# Editing a nanobody against a Lactococcus DUF1642 protein

The target is a DUF1642 domain-containing protein from Lactococcus.

Target sequence: MKKFEEEIFGKVETMITQPGCSMTRKVWYSAGDIHDFSEGWVSPEDHQAEIDKRKQQYEEYQEIYSKTAKKLNEAELELSKLKSQLEKQQPEIPEFVANYIEAAKEDFWTLLSAMDDSNLSSRVGDWLKGGNFRNQEIFALAWTNGYTVKEKRFYLKHIDFCKRHKDYDWYMIKHSDGPLNHLRVEKGTLPPTVDTYFTQQEIDSMETGSYEQIEVEEKA

Starting nanobody, numbered sequentially along the chain: QVQLQESGGGLVQAGGSLRLSCAASGHTSSIRRMGWFRQAPGKEREFVGAIVLIGSKTSYADSVKDRFTISRDNAKNTVYLEMNNLKPEDTAVYYCAAPSEPRESRRSPDGYDYWGQGTQVTVSS

Co-folded model of the target and the binder:
């Protein structure tokens, strides 16, 4: 089959069989189709050379794509590994320390200048001296690697019970077994146990309208 | 250890322009941000604008946005407040200020530790 006849018959075969550049099946043509093809006809050899060129280009593009996709995947895996290693070294810090770090970075303070004793507020300065001096290392790590914020905890002081009793204050306490109860302490004192500490999520999950929330102060 | 001094105040007609200067002296390498505040008679000090010296990032109160510009002179320890299209309600004592350490508050006097003596700006109608 000549290429010219395949193109005409490919039109017909496309209506019947849809072949690409290969053989055709049904034979017919119009006078206009023959005239148009004969004036601009590409020889079978020239048509095949163009097909072969495009196949080679496609294969080259596929190879480039495959290599690029492999490099991208390897880079993404390494990035994920490095991110995981960095996150393992992110300390948990109190919110007031986090706020100080962000304020310092916003004004382009350096780590050295932000930790300078002559610059420190009493609260951050006291914290930096605390923790058997480990808080300075934690601060430096939080500054360089990022951090997570320590969740605030609260006492729940019973409003009405404390008003009615001269000698005692009453705080909500959670036992290890799960039931909630009240702990009685001397008036004006705070509970001596962490079992009276509640997170904001715990408070939001229960009805605490009879209670005053008192923030647990972070120890330096 | 840081001294701040304002200058350039005076009397100006409404619609006029004025440029204030804040010169810093002493341990100026510790200054990272400069703020402008103003106090009208019988009112509290109010935030006008601030500049973070590195990168020259500025912020402004809504009442002065698009009329006032804060800039710095890199060759001098000086910050400027360029006031355009002045109104009688801009009449106040203008102060420059700087924090001595990182402060969360940026738009309140509580966020600033060093203060200048102030310069009077009077805008006549």
């Amino acid at each position: 089959m000549k290429k010219f006849e395949e193109e005409i018959f490919g039109k017909v075969e496309t209506m019947i069989t849809q072949p690409g550049c290969s053989m055709t099946r049904k034979v017919w043509y119009s006078a206009g189709d023959i005239h148009d093809f004969s004036e601009g006809w590409v020889s079978p050899e020239d048509h095949q050379a163009e097909i072969d060129k495009r196949k080679q280009q496609y294969e080259e593009y596929q190879e480039i794509y495959s290599k690029t996709a492999k490099k991208l995947n390897e880079a993404e895996l390494e990035l994920s590994k490095l991110k995981s290693q960095l996150e393992k070294q992110q300390p948990e810090i109190p919110e007031f320390v986090a706020n100080y770090i962000e304020a310092a970075k916003e004004d382009f303070w350096t780590l050295l200048s932000a930790m300078d004793d002559s610059n420190l507020s009493s609260r951050v300065g006291d914290w930096l001296k605390g923790g058997n001096f480990r808080n300075q290392e934690i601060f430096a790590l939080a500054w360089t690697n990022g951090y997570t914020v320590k969740e605030k905890r609260f006492y729940l002081k019973h409003i009405d019970f404390c008003k009615r009793h001269k000698d005692y204050d009453w705080y909500m306490i959670k036992h290890s077994d799960g039931p909630l109860n009240h702990l009685r302490v001397e008036k004006g004192t705070l509970p001596p146990t962490v079992d009276t500490y509640f997170t904001q999520q715990e408070i939001d999950s229960m009805e605490t309208g009879s209670y005053e929330q008192i923030e647990v102060e972070e120890k330096a | 250890q840081v001294q701040l001094q304002e200058s350039g105040g005076g009397l100006v007609q409404a619609g006029g322009s004025l440029r204030l200067s804040c010169a810093a002296s002493g341990h100026t390498s510790s200054i990272r941000r400069m703020g402008w505040f103003r106090q009208a008679p019988g009112k509290e000090r109010e935030f006008v604008g601030a500049i973070v010296l590195i990168g020259s990032k500025t912020s402004y109160a809504d009442s002065v946005k698009d009329r006032f510009t804060i800039s710095r002179d890199n060759a001098k320890n000086t910050v400027y407040l360029e006031m355009n299209n002045l109104k009688p309600e801009d009449t106040a004592v203008y102060y420059c200020a700087a924090p001595s350490e990182p402060r969360e508050s940026r738009r309140s006097p509580d966020g600033y530790d060093y203060w200048g003596q102030g310069t009077q700006v009077t805008v006549s109608s």

All structures and changes in binding here are computed, not measured.

## 1. R32S, V52R, R106Y

The binder edits R32S, V52R and R106Y are predicted to diminish binding greatly, so the starting design remains the template. In it, R32 hydrogen-bonds to the backbone of target F108, V52 rests against target D107 and F108, and R106 forms salt bridges with target E106 and D107. The variant cannot be placed reliably. Losing two arginines beside an acidic patch is a plausible cause, though crowding at position 52 may contribute.

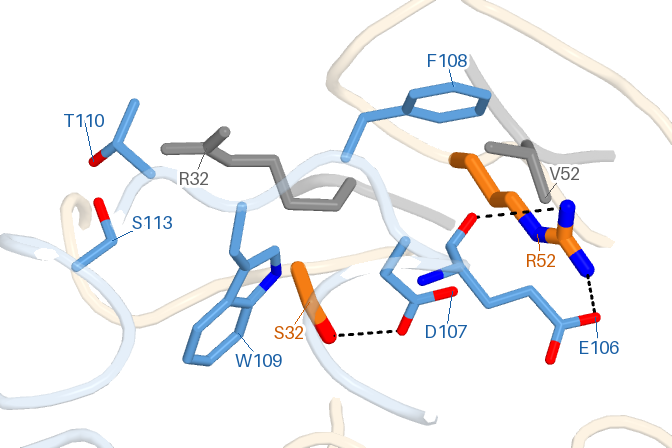
R32S and V52R near target D107, F108 and W109, with old side chains gray, new ones orange and target residues blue. In every panel, a dashed line is a polar contact in that particular model; the discussion ignores those that don't recur across predictions.

## 2. S30A, S100R, E104G

With S30A, S100R and E104G, the variant ranks lower and is dropped. Both serines only graze the target, while E104 hydrogen-bonds to target N99. The new contacts are uncertain, but glycine has no side chain to offer N99, and arginine may fit poorly at position 100.

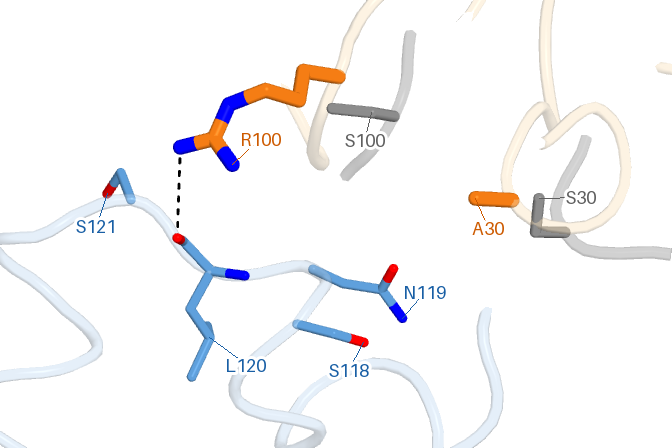
S100R and S30A, with target S118 through S121.

## 3. S100N, R103L, R106V

Combining S100N, R103L and R106V puts the variant far behind in the prediction, and the template stays. S100 and R103 make little contact, whereas R106 holds two target acids and the backbone of target A103. Valine can replace none of those polar bonds, a possible explanation that cannot be checked without a dependable model.

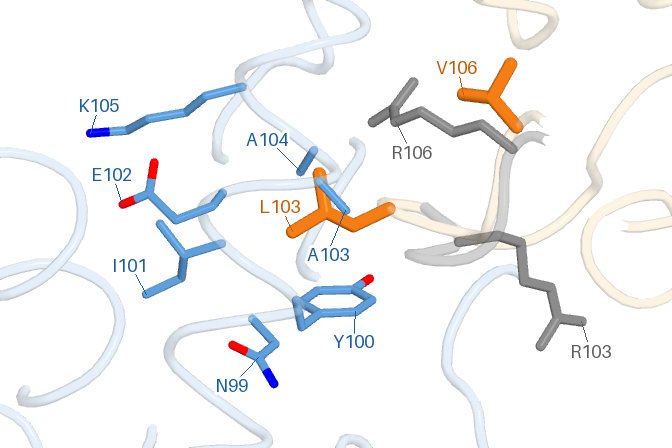
R106V and R103L laid onto the template's pose, beside target N99 through K105.

## 4. I54V, S100W, R106L

The variant carrying I54V, S100W and R106L is predicted to bind much more weakly and is discarded. Its placement is unresolved. Valine shortens a side chain lying against target F108, tryptophan adds bulk near target W109 and N119, and leucine removes the charge paired with target E106 and D107. Any of these could matter.

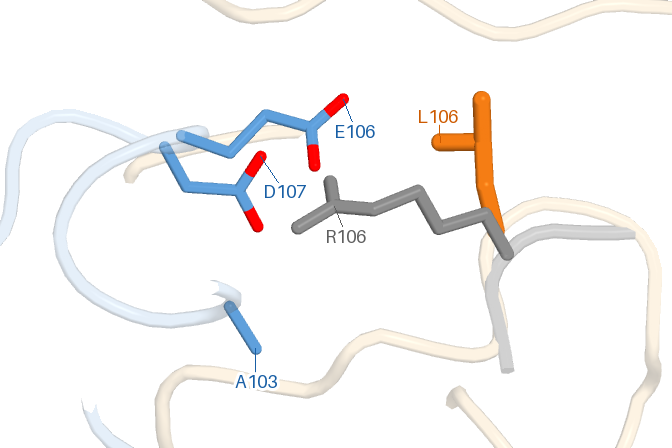
R106L overlaid on the template's pose, with target A103, E106 and D107.

## 5. S29D, E101P

S29D with E101P ranks far lower, and neither is kept. S29 has no consistent partner, but E101 lies along target N119, L120 and S121 and hydrogen-bonds to the backbone of S121. No convincing complex emerges. Proline restricts backbone geometry, so it may distort CDR3, the binder's third recognition loop.

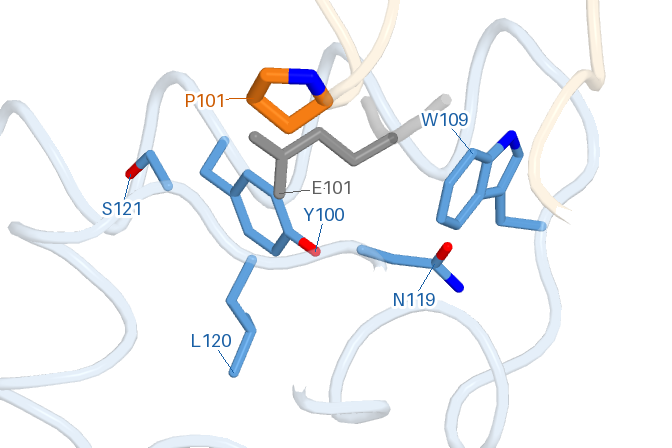
E101P beside target W109, N119, L120 and S121.

## 6. S100H, R103I

Together, S100H and R103I are predicted to diminish binding sharply, leaving the template unchanged. S100 only brushes target W109 and N119, and R103 scarcely reaches target A103. These light contacts do not explain the loss, and the variant gives no trustworthy structure to inspect.

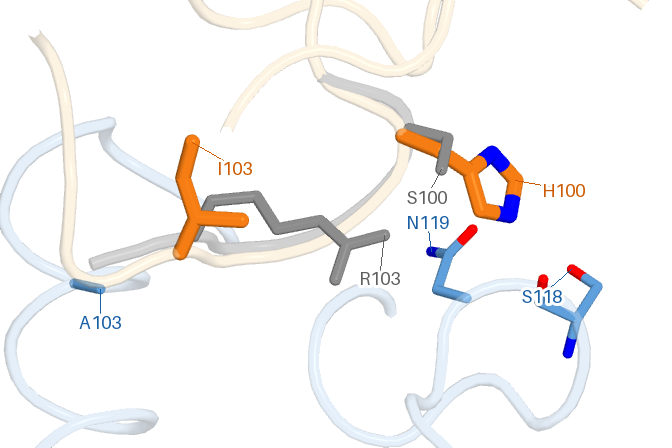
R103I and S100H laid onto the template's pose, near target A103, S118 and N119.

## 7. E101M, E104T

E101M plus E104T comes out about level in the prediction and is not adopted. M101 still lies along target N119 through S121, and T104 still meets target N99. Both glutamates' hydrogen bonds disappear, as does the one from binder R106 to target A103. This suggests that these bonds add little, or that the new packing offsets their loss.

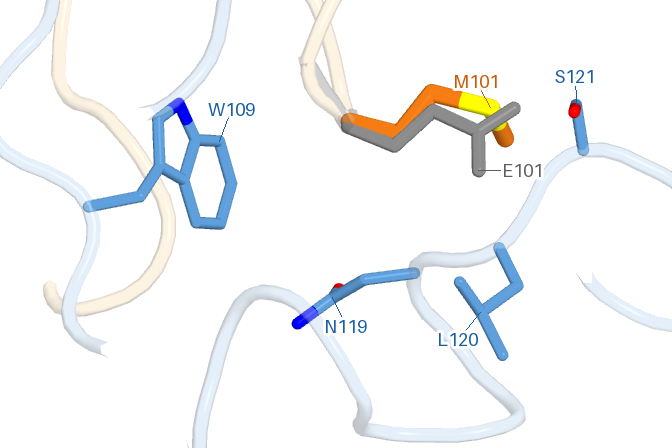
E101M with target W109 and N119 through S121.

## 8. R32K, I54R, E101G

R32K, I54R and E101G are predicted to boost binding, and this variant becomes the template. K32 stays against target D107 and W109 but lacks arginine's hydrogen bond to target F108. R54 leans on F108, as isoleucine does in the old template.

G101 gives up most of glutamate's contacts, yet its neighbours gain some: binder P102 reaches target N119, and binder R103 hydrogen-bonds to that residue's backbone. Binder P102 and R106 lose contacts with target A103. Glycine's flexibility may let CDR3 settle differently, although no single edit can take the credit.

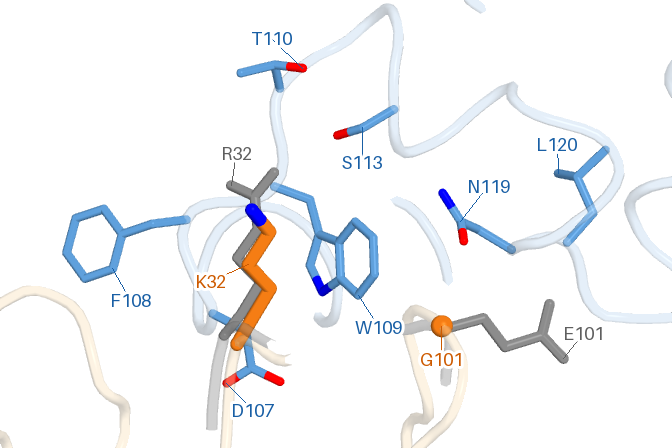
R32K and E101G, with target D107, F108, W109 and N119.

## 9. K32F, R54F, S100K

Against the new template, K32F, R54F and S100K rank far lower and are dropped. F32 touches target F108, W109 and S113 but leaves D107. F54 keeps the contact with target F108, and K100 remains peripheral. Binder R106 regains its bond to target A103, while binder P102 and R103 lose their holds on target N119. Added aromatic packing apparently cannot make up for the lost contacts or the redistributed charge.

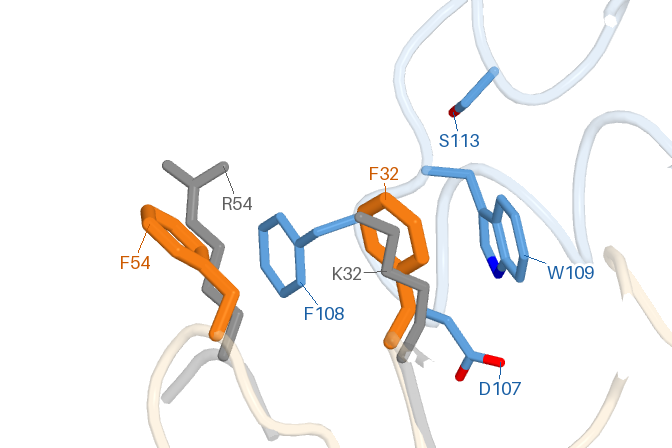
K32F and R54F near target D107, F108, W109 and S113.

## 10. S100Q, E104P

With S100Q and E104P, the nanobody is predicted to bind more tightly, and both edits enter the template. Q100 hydrogen-bonds to the backbone of target S118, which serine only skims. P104 gives up a hydrogen bond to target N99 but nestles against both N99 and A103, while binder P102 loses its packing against target N119. The gain may reflect glutamine's longer reach, proline's stiffening of the loop, or both.

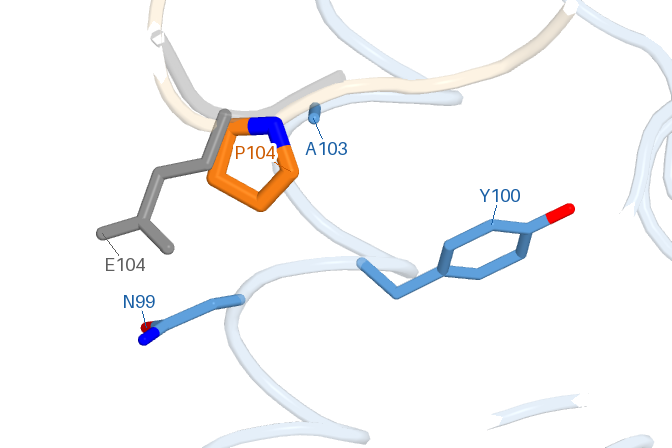
E104P beside target N99, Y100 and A103.

## 11. K32R, G101P

The pair K32R and G101P comes out far behind in the prediction and is not kept. In the template, K32 contacts target D107 and W109, while G101 hardly meets the target. The variant has no reliable placement. Since the starting design accommodates R32, and variant 5 also carries P101, proline is the likelier cause.

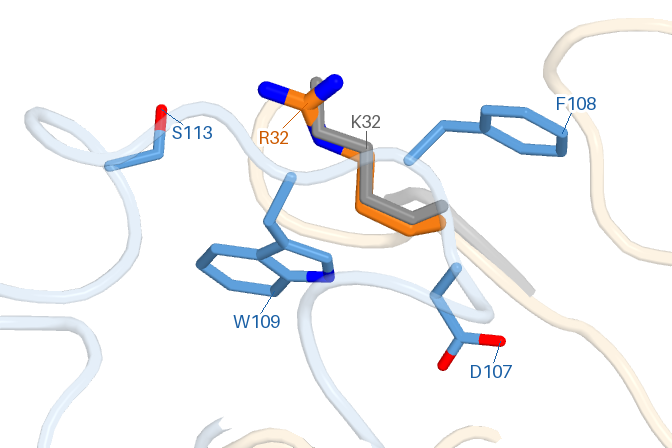
K32R with target D107, F108, W109 and S113.

## 12. R33K, K57I, P102F

Much weaker binding is predicted for R33K, K57I and P102F, so the template stands. R33 forms a salt bridge with target D107, K57 grazes target E106, and P102 sits among target Y100, A104, W109 and A114. The new arrangement is uncertain, but phenylalanine may overfill proline's niche, and lysine may not reproduce arginine's bridging geometry.

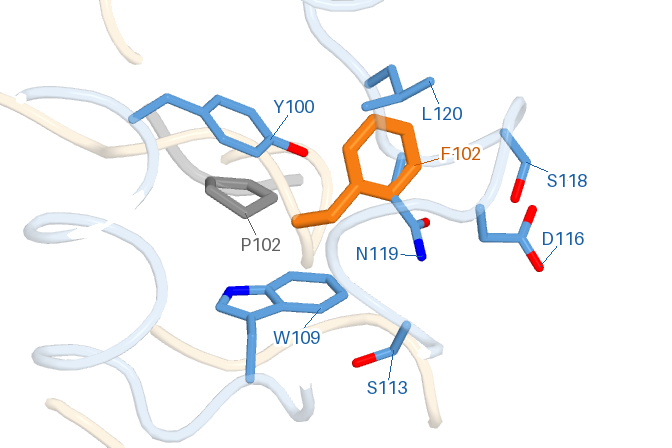
P102F overlaid on the template's pose, with target Y100, W109 and N119.

## 13. K32L, R106Y

K32L and R106Y are predicted to diminish binding and are set aside. L32 keeps target W109 but loses D107. Y106 finds no stable partner, removing the salt bridges to target E106 and D107, and binder P102 slips off target A114. Elsewhere, binder K57 pairs with target E106, and binder R54 and Q100 gain hydrogen bonds to target F108 and N119, respectively. These seem to compensate only partly for removing two positive charges.

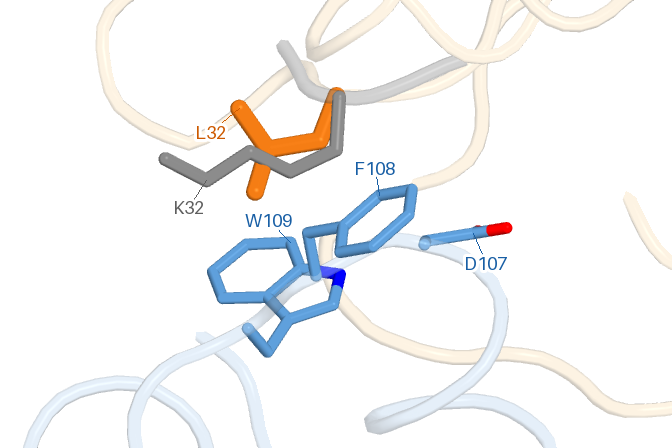
K32L beside target D107, F108 and W109.

## 14. K32Y, R33N, R103S

The variant with K32Y, R33N and R103S ranks far lower and is discarded. In the template, K32 and R33 both meet target D107, while R103 bonds to the backbone of target N119 and rests against S121. The complex cannot be modelled with confidence. Plausibly, the neutral replacements weaken attraction to D107, and serine is too short to reach N119.

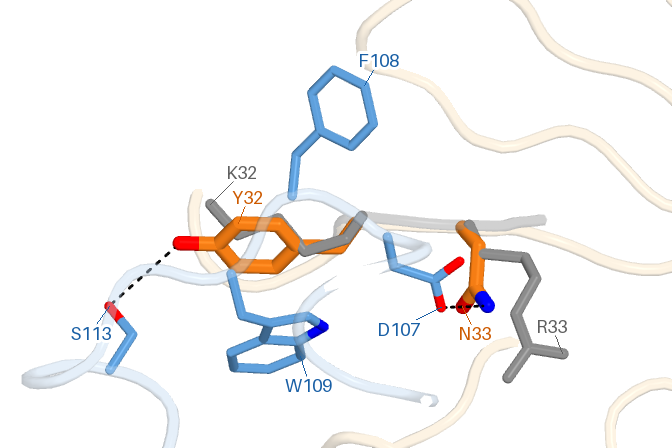
K32Y and R33N near target D107, F108 and W109.

## What this target wants from a binder

The best design is variant 10, carrying R32K, I54R, S100Q, E101G and E104P. It ranks far higher than the start, and its interface is predicted with moderate confidence.

Final sequence: QVQLQESGGGLVQAGGSLRLSCAASGHTSSIKRMGWFRQAPGKEREFVGAIVLRGSKTSYADSVKDRFTISRDNAKNTVYLEMNNLKPEDTAVYYCAAPQGPRPSRRSPDGYDYWGQGTQVTVSS

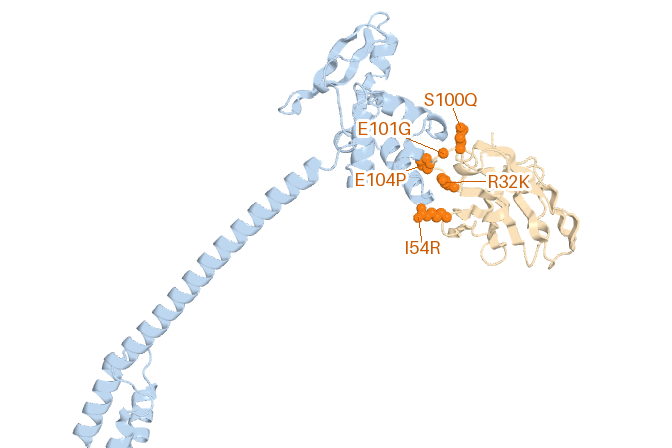
The final complex, with the target pale blue, the binder pale orange and side chains that differ from the start as orange spheres.

The predictions favor positive side chains facing target E106 and D107: arginines at binder positions 33 and 106 for salt bridges, and lysine at 32, which also lies against target W109. Binder V52 and R54 cover target F108. In CDR3, compact P102 fills a largely hydrophobic niche, P104 rests on the target helix at N99 and A103, and the long polar side chains of Q100 and R103 accompany hydrogen bonds to the target backbone at S118 and N119. Flexible G101 may help this arrangement.

Every variant combines edits, so these individual preferences are inferences. With that limit, the predictions argue against proline at binder position 101, a bulky ring at 102, and neutral replacements at 32, 33, 103 or 106.